Side-chain swaps in a nanobody against an actinomycete carrier domain

The target is a carrier domain-containing protein from Actinomycetes.

Target sequence: MTSTQSTHSEVFTVVREVVSDILPEVTDIPGHKHLKDLGADSVDRVEIILALMDHFGVQAPMSDFSAVPDVDRLVAFLAERSTR

Starting nanobody, numbered sequentially: EVQLVESGGGLVQTGGSLRLSCTASGSISSFLFIGWYRQVPGTQYELVAGIYRQTDRYYEDSVKGRFTISRDNAKNTLYLQMNSLKPEDTGMYYCAGYLRGRTRLSWGQGTQVTVSS

Predicted starting complex, target first:
């Protein structure tokens, strides 16, 4: 559930920035693709997830991210759990 | 700048046990996440187990029930107790940690685990 448009837009902006820093060849981040489909290996995915959890103060277990199927749902997951 | 040094690897038979240690040069509690990766040369790294926010433990499905991650903050040491080892567990095991405000993991040099059939 989206609480505000600015919250989801702000989260997506940070996701884009983190992904671009770790995967500099990725220039576009389609919301329907999983991080692995953007070329992220298992180390890349853990680094991306940890950077995002750190940024948003998310306290959810890391295992909760294993069921997240794409970037759109990652954004929603973070927005719902952000303490910032 | 924080160094991680692994030890405790070796050769064991199928069904055997090993305990890996990872000693940090600074406070191990500074890591938002610290855990163990493994790699067979020529393959991708696999996250085996980790501790997030000091208390939340993660385990890869293939090791659940067999491996236990723990830590001793006083000794700045992370442990991986590996029981019921299988040949598929063979690989180089790395200690790796995430420090707040960084993007990349900090890695140790690795310790070899070889499980013979």
């Amino acid at each position: 559930m989206t609480s505000t448009q600015s919250t989801h837009s702000e989260v997506f902006t940070v996701v884009r920035e983190v992904v671009s820093d770790i995967l500099p060849e990725v220039t576009d981040i389609p919301g329907h693709k999983h991080l692995k489909d953007l070329g992220a290996d298992s180390v890349d995915r853990v680094e991306i997830i940890l950077a995002l959890m750190d940024h948003f103060g998310v306290q959810a277990p890391m295992s909760d991210f294993s069921a997240v199927p794409d970037v759109d749902r990652l954004v929603a997951f973070l927005a719902e759990r952000s303490t910032r | 700048e924080v160094q991680l040094v692994e030890s405790g690897g070796g050769l064991v038979q199928t069904g055997g046990s090993l305990r890996l240690s990872c000693t940090a040069s600074g406070s191990i509690s500074s890591f938002l996440f610290i855990g163990w990766y493994r790699q067979v040369p020529g393959t991708q790294y696999e996250l085996v187990a980790g501790i997030y926010r000091q208390t939340d433990r993660y385990y890869e499905d293939s090791v659940k029930g067999r491996f236990t991650i723990s830590r001793d903050n006083a000794k700045n040491t992370l442990y991986l107790q590996m029981n019921s080892l299988k040949p598929e567990d063979t690989g180089m095991y790395y200690c790796a940690g995430y420090l707040r405000g960084r993007t990349r993991l900090s890695w140790g040099q690795g310790t070899q685990v070889t499980v013979s059939s």

All structures and binding outcomes here come from computed predictions, not measurements.

What happens if the starting nanobody, our baseline, takes Y58W+R100I+G101T+R104K? Y58 touches the target's S63, R100 and G101 bond to its D54, and R104 lies against its I22 while salt-bridging its E47. The variant is predicted to bind more weakly. Both salt bridges and the backbone hydrogen bond from position 101 disappear, a plausible cost that cannot be assigned to one swap.

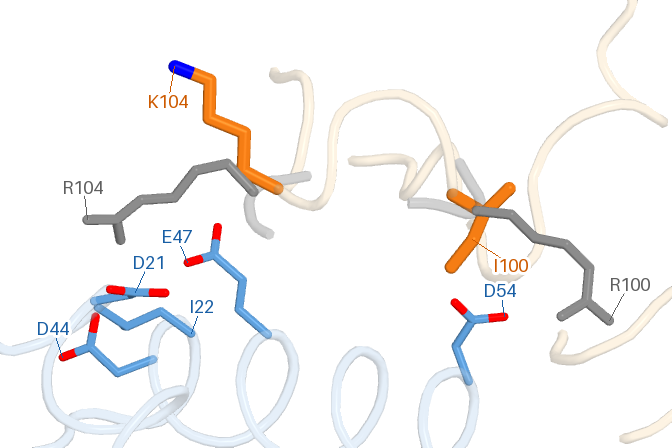
R104K and R100I near the target's I22, E47 and D54, with old side chains gray, new ones orange and target residues blue. Only one of the repeated predictions is pictured each time, with dashes for its possible hydrogen bonds; only those that persist from model to model count as bonds in the text.

What about Y98L, in CDR3? The tyrosine rests on the target's L50, A51 and D54 and hydrogen-bonds to D54. Predicted binding is about unchanged, and the baseline stays. Leucine keeps only L50, which suggests that this hydrophobic contact matters more than the hydroxyl.

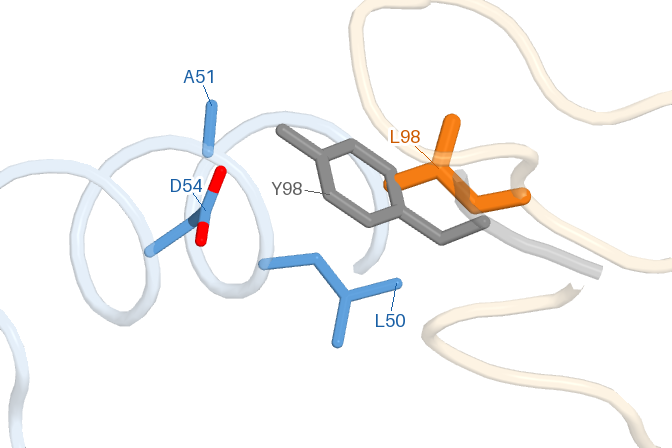
Y98L beside the target's L50, A51 and D54.

How does R104T fare, replacing the arginine that meets the target's I22 and E47? The prediction is weaker binding. Threonine still touches E47 but loses I22 and the salt bridge, so length and positive charge probably both help here.

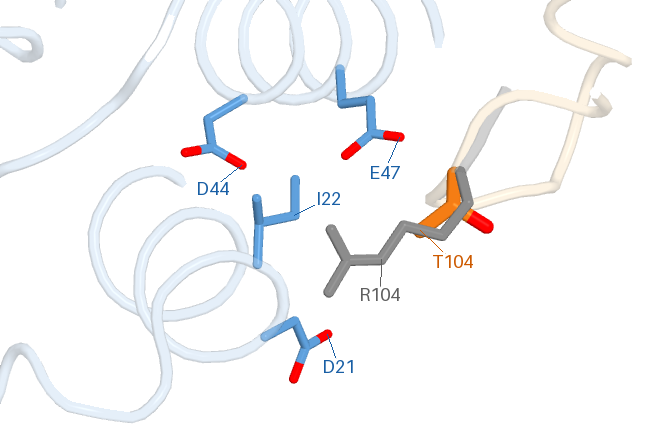
R104T with the target's D21, I22, D44 and E47.

What does L32V+R53S+Y98R+R104Q do? L32 touches the target's D54, R53 its Q59, Y98 its L50, A51 and D54, and R104 its I22 and E47. This variant is predicted to bind much more weakly. No reliable docking emerges, so contacts cannot explain the result, though losing R104 may contribute.

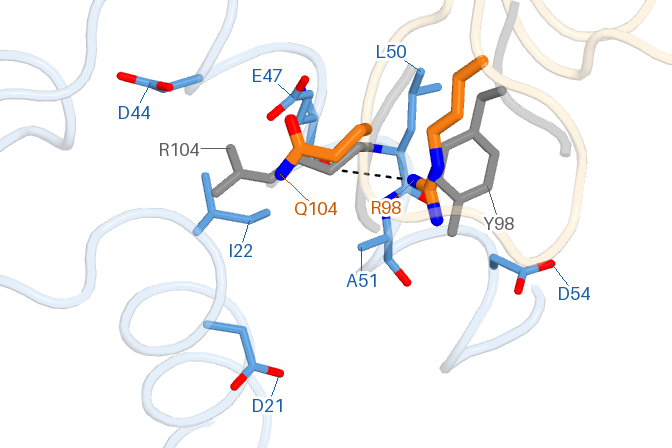
Y98R and R104Q near the target's I22, E47, L50 and D54.

And Y58W alone, enlarging the CDR2 ring that touches the target's S63? Predicted binding hardly moves, so the baseline stands. Tryptophan finds no lasting contact, suggesting that the touch on S63 contributes little.

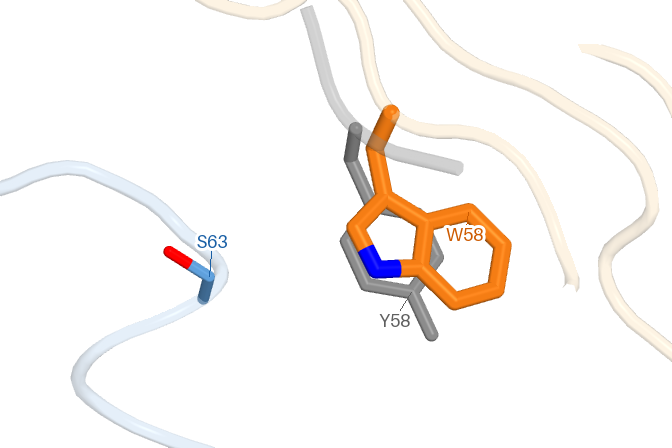
Y58W next to the target's S63.

What follows from F33G, which removes a CDR1 ring lying on the target's L50 and M62? The variant is predicted to bind more tightly and becomes the baseline. Glycine makes no steady contact, while the nanobody's D56 reaches the target's P61 and hydrogen-bonds to its M62 backbone. Removing bulk may let the loops resettle, but those D56 contacts also appear in variants that do not improve, so the reason is uncertain.

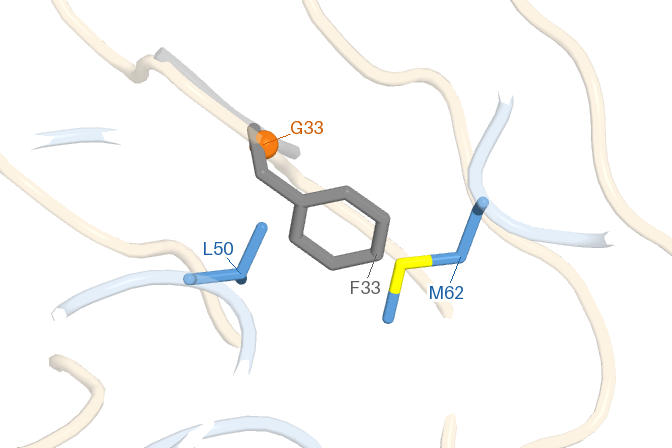
F33G with the target's L50 and M62.

How does this baseline respond to R53L+Y98E+R104L+L105P? R53 now bonds to the target's backbone at Q59 and A60, Y98 covers its L50, A51 and D54, and R104 and L105 both bond to its E47. Much weaker binding is predicted, with no dependable pose. Glutamate may be repelled by this acidic helix, leucine cannot form a salt bridge, and proline lacks a backbone NH to donate, so several causes are possible.

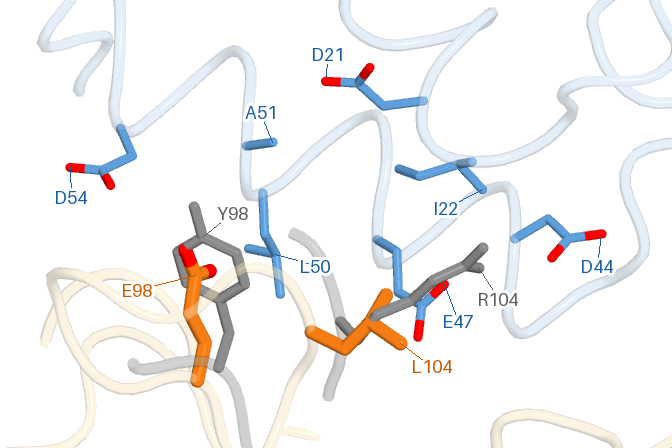
Y98E and R104L, overlaid on the earlier design's pose, near the target's I22, E47, L50 and D54.

What about D56N, where the aspartate touches the target's P61 and bonds to its M62 backbone? The variant is predicted to bind far more weakly. Asparagine keeps P61 but loses the hydrogen bond, perhaps because a neutral amide accepts it less well than a carboxylate.

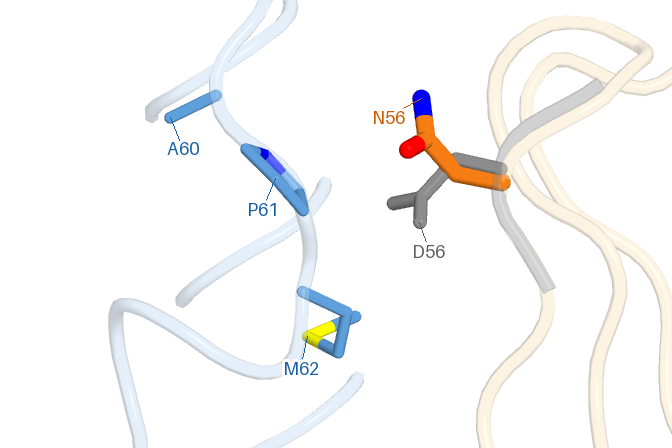
D56N beside the target's A60, P61 and M62.

How does D56Y do at that same contact with the target's P61 and M62? Binding is again predicted to be much weaker. Tyrosine also keeps P61 without the hydrogen bond, suggesting that this baseline relies on the bond.

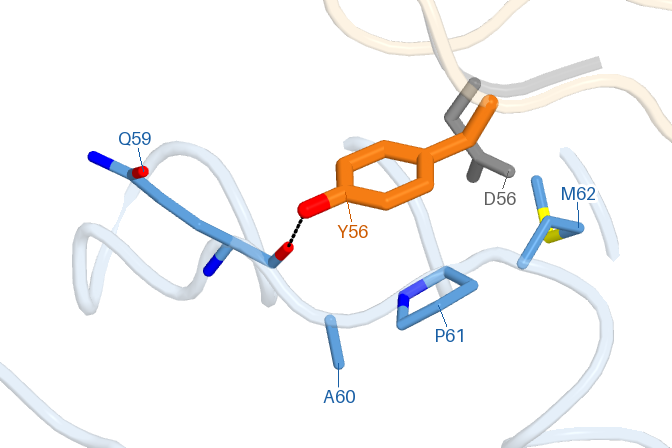
D56Y with the target's Q59, A60, P61 and M62.

What comes of Y52S, replacing a ring that sits on the target's L50 and M62? Predicted binding is far weaker. Serine holds no steady contact, and the nanobody docks differently. With F33 already gone, this hydrophobic patch probably has too little cover.

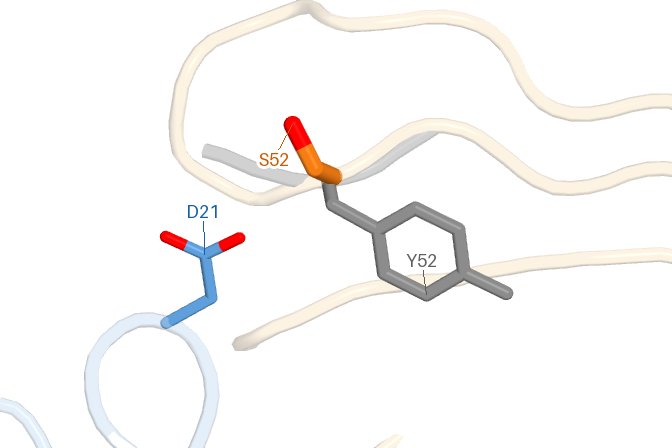
Y52S near the target's D21, with the old binder overlaid on the new pose.

What does R53S+D56M+Y58I+Y98I bring? R53 contacts the target's M53, Q59 and A60, D56 its P61 and M62, Y58 its M62 and S63, and Y98 its L50, A51 and D54. The variant is predicted to bind much more weakly and has no trustworthy pose. Losing D56 could be enough, but nothing here separates the swaps.

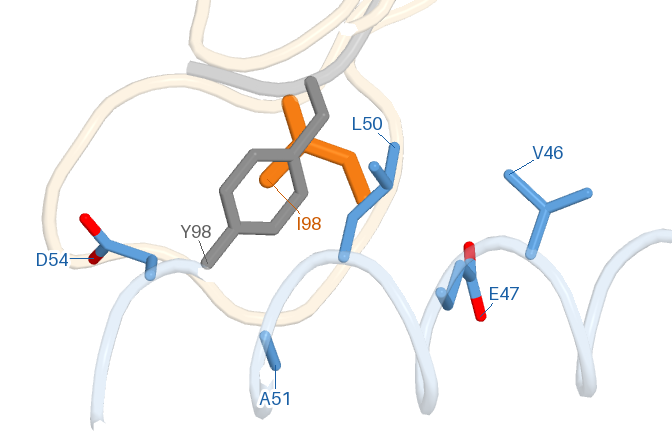
Y98I among the target's V46, E47, L50, A51 and D54.

Where does R100Y lead? The arginine salt-bridges the target's D54 and also lies near its R84. Tighter binding is predicted, and the swap joins F33G in the baseline. Tyrosine only grazes D54, so relief from repulsion between the two arginines may outweigh the lost bridge.

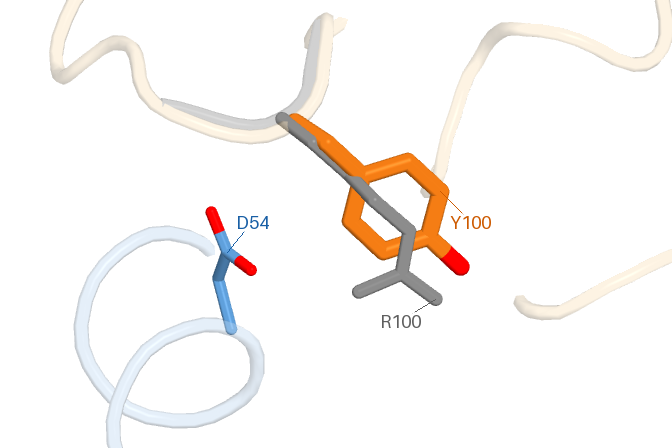
R100Y beside the target's D54.

What happens with R53L+Y58F+Y98R+Y100I? R53 touches the target's Q59, Y58 its M62 and S63, and Y98 its L50, A51 and D54, while Y100 brushes D54. This variant is predicted to bind more weakly. L53 spreads over the target's M53, Q59 and A60, and R98 salt-bridges its D54, but I100 makes no lasting contact. The nanobody's G101 and T103 lose hydrogen bonds to the target's D54 and D21, so an unsettled CDR3 may cancel the gains.

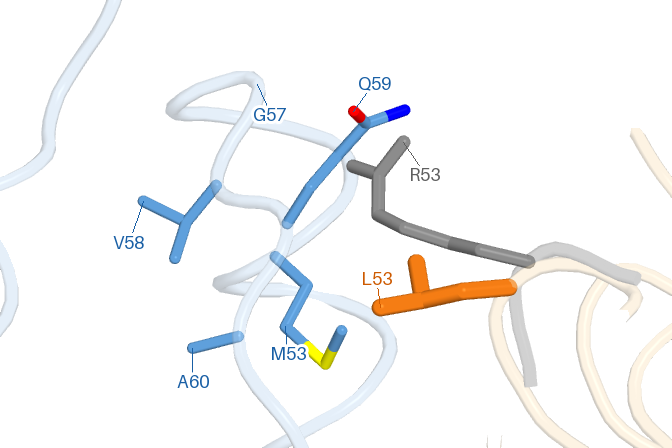
R53L with the target's M53, V58, Q59 and A60.

How about G33F+R53T+T55G+Y100R? G33 and T55 have no steady partners, R53 touches the target's Q59, and Y100 skims its D54. The prediction is for weaker binding. F33 regains the target's L50 and M62 and R100 its salt bridge, but the nanobody's Y52 stops packing on that hydrophobic pair and T53 loses contact. Undoing both earlier gains is a plausible cause, although the other swaps may share in it.

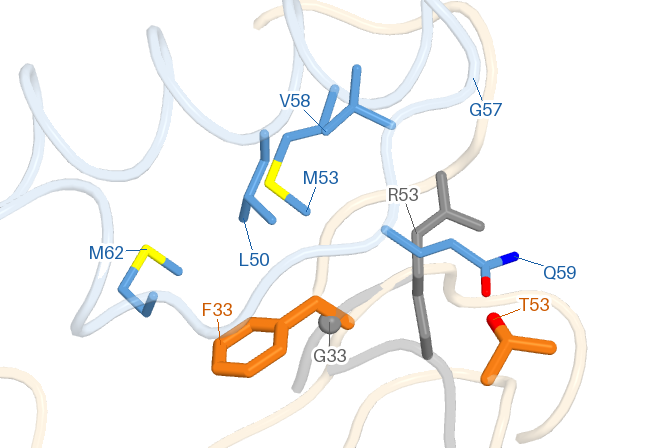
R53T and G33F near the target's L50, M53, Q59 and M62.

What of Y52D+D56S+Y58N+G101P? Y52 covers the target's L50 and M62, D56 meets its P61 and M62, Y58 its M62 and S63, and G101 bonds to its D54. The variant is predicted to bind far more weakly, and no convincing pose is found. Possibly too few rings remain around M62, and proline cannot donate glycine's backbone hydrogen bond.

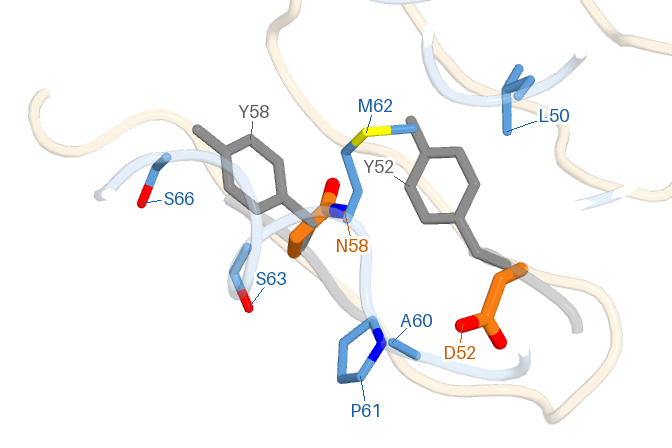
Y52D and Y58N near the target's L50, P61, M62 and S63.

What does G33F+Y52D+D56N+Y100F do? G33 has no steady contact, Y52 lies on the target's L50 and M62, D56 engages its P61 and M62, and Y100 grazes its D54. The variant is predicted to bind more tightly, and all four swaps enter the baseline. F33 takes over L50 and M62, D52 just reaches the target's A60 and P61, N56 keeps P61, and F100 rests on D54. One ring may suit the hydrophobic patch better than two or none, and D52 may replace the charge lost at 56. No swap earns the credit alone, but D56N, so costly by itself earlier, evidently depends on its neighbours.

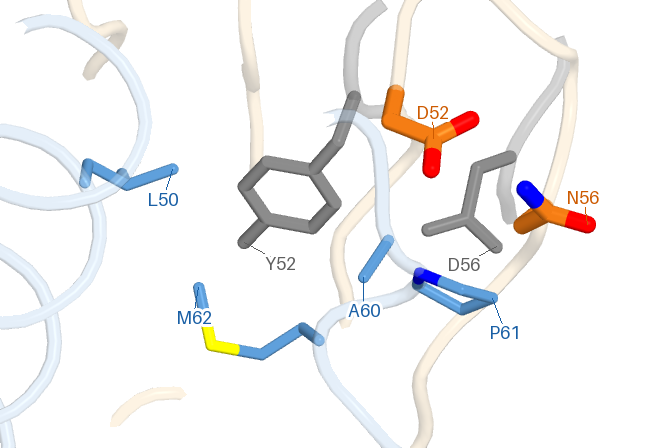
D56N and Y52D with the target's L50, A60, P61 and M62.

And Y58D+Y98F+F100M+L105V? Y58 touches the target's M62 and S63, Y98 its L50, A51 and D54, F100 its D54, and L105 its E47. Much weaker binding is predicted. F98 shifts toward the target's V43 and V46, and V105 loses the backbone bond to its E47. Positions 98, 100 and 101 all let go of D54, and D58 leaves M62. A displaced CDR3 is a likely cause, though no single swap can be blamed.

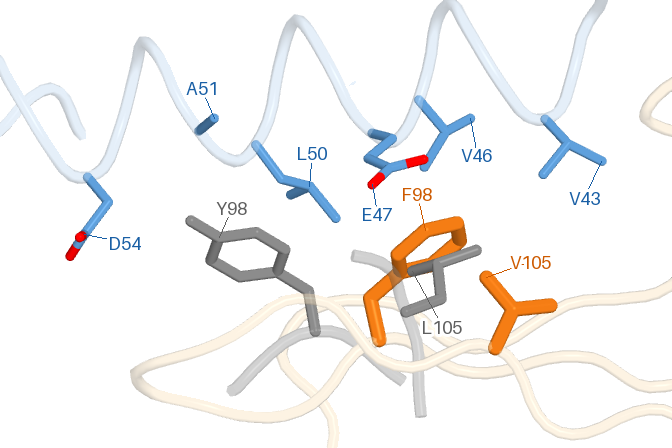
Y98F and L105V near the target's V43, V46, E47, L50 and D54.

The best design is therefore the G33F+Y52D+D56N+Y100F variant. With F33 restored, it differs from the start by Y52D+D56N+R100F, and it is predicted to bind much more tightly than the start, with a confidently modelled interface.

Final nanobody: EVQLVESGGGLVQTGGSLRLSCTASGSISSFLFIGWYRQVPGTQYELVAGIDRQTNRYYEDSVKGRFTISRDNAKNTLYLQMNSLKPEDTGMYYCAGYLFGRTRLSWGQGTQVTVSS

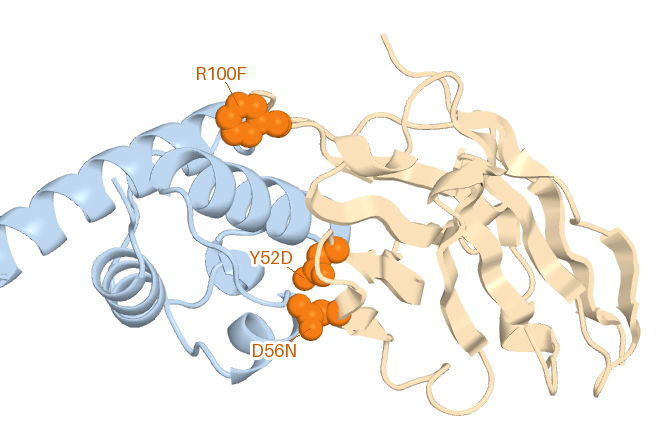
The whole final complex, with the target pale blue, the nanobody pale orange and side chains that differ from the start as orange spheres.

So what does this target want? The predictions favor a CDR3 laid along its acidic helix. Arginine at 104 spans the target's I22 and E47, and the backbones of L105 and G101 bond to its E47 and D54. Position 98 covers its L50 with tyrosine, although leucine is tolerated, and position 100 does best with an uncharged ring beside its D54. Framework residues Y37, Y45, L47 and W107 cover the target's hydrophobic V43 and V46.

For the target's L50 and M62, the predictions favor one aromatic ring from position 33 or 52, with Y58 alongside. Both improved arrangements of this patch also keep an aspartate at 52 or 56. The changes to avoid are shortening R104, removing both rings, dropping D56 without compensation and disturbing the CDR3 backbone bonds. An extra salt bridge to the target's D54 is no guarantee of tighter predicted binding.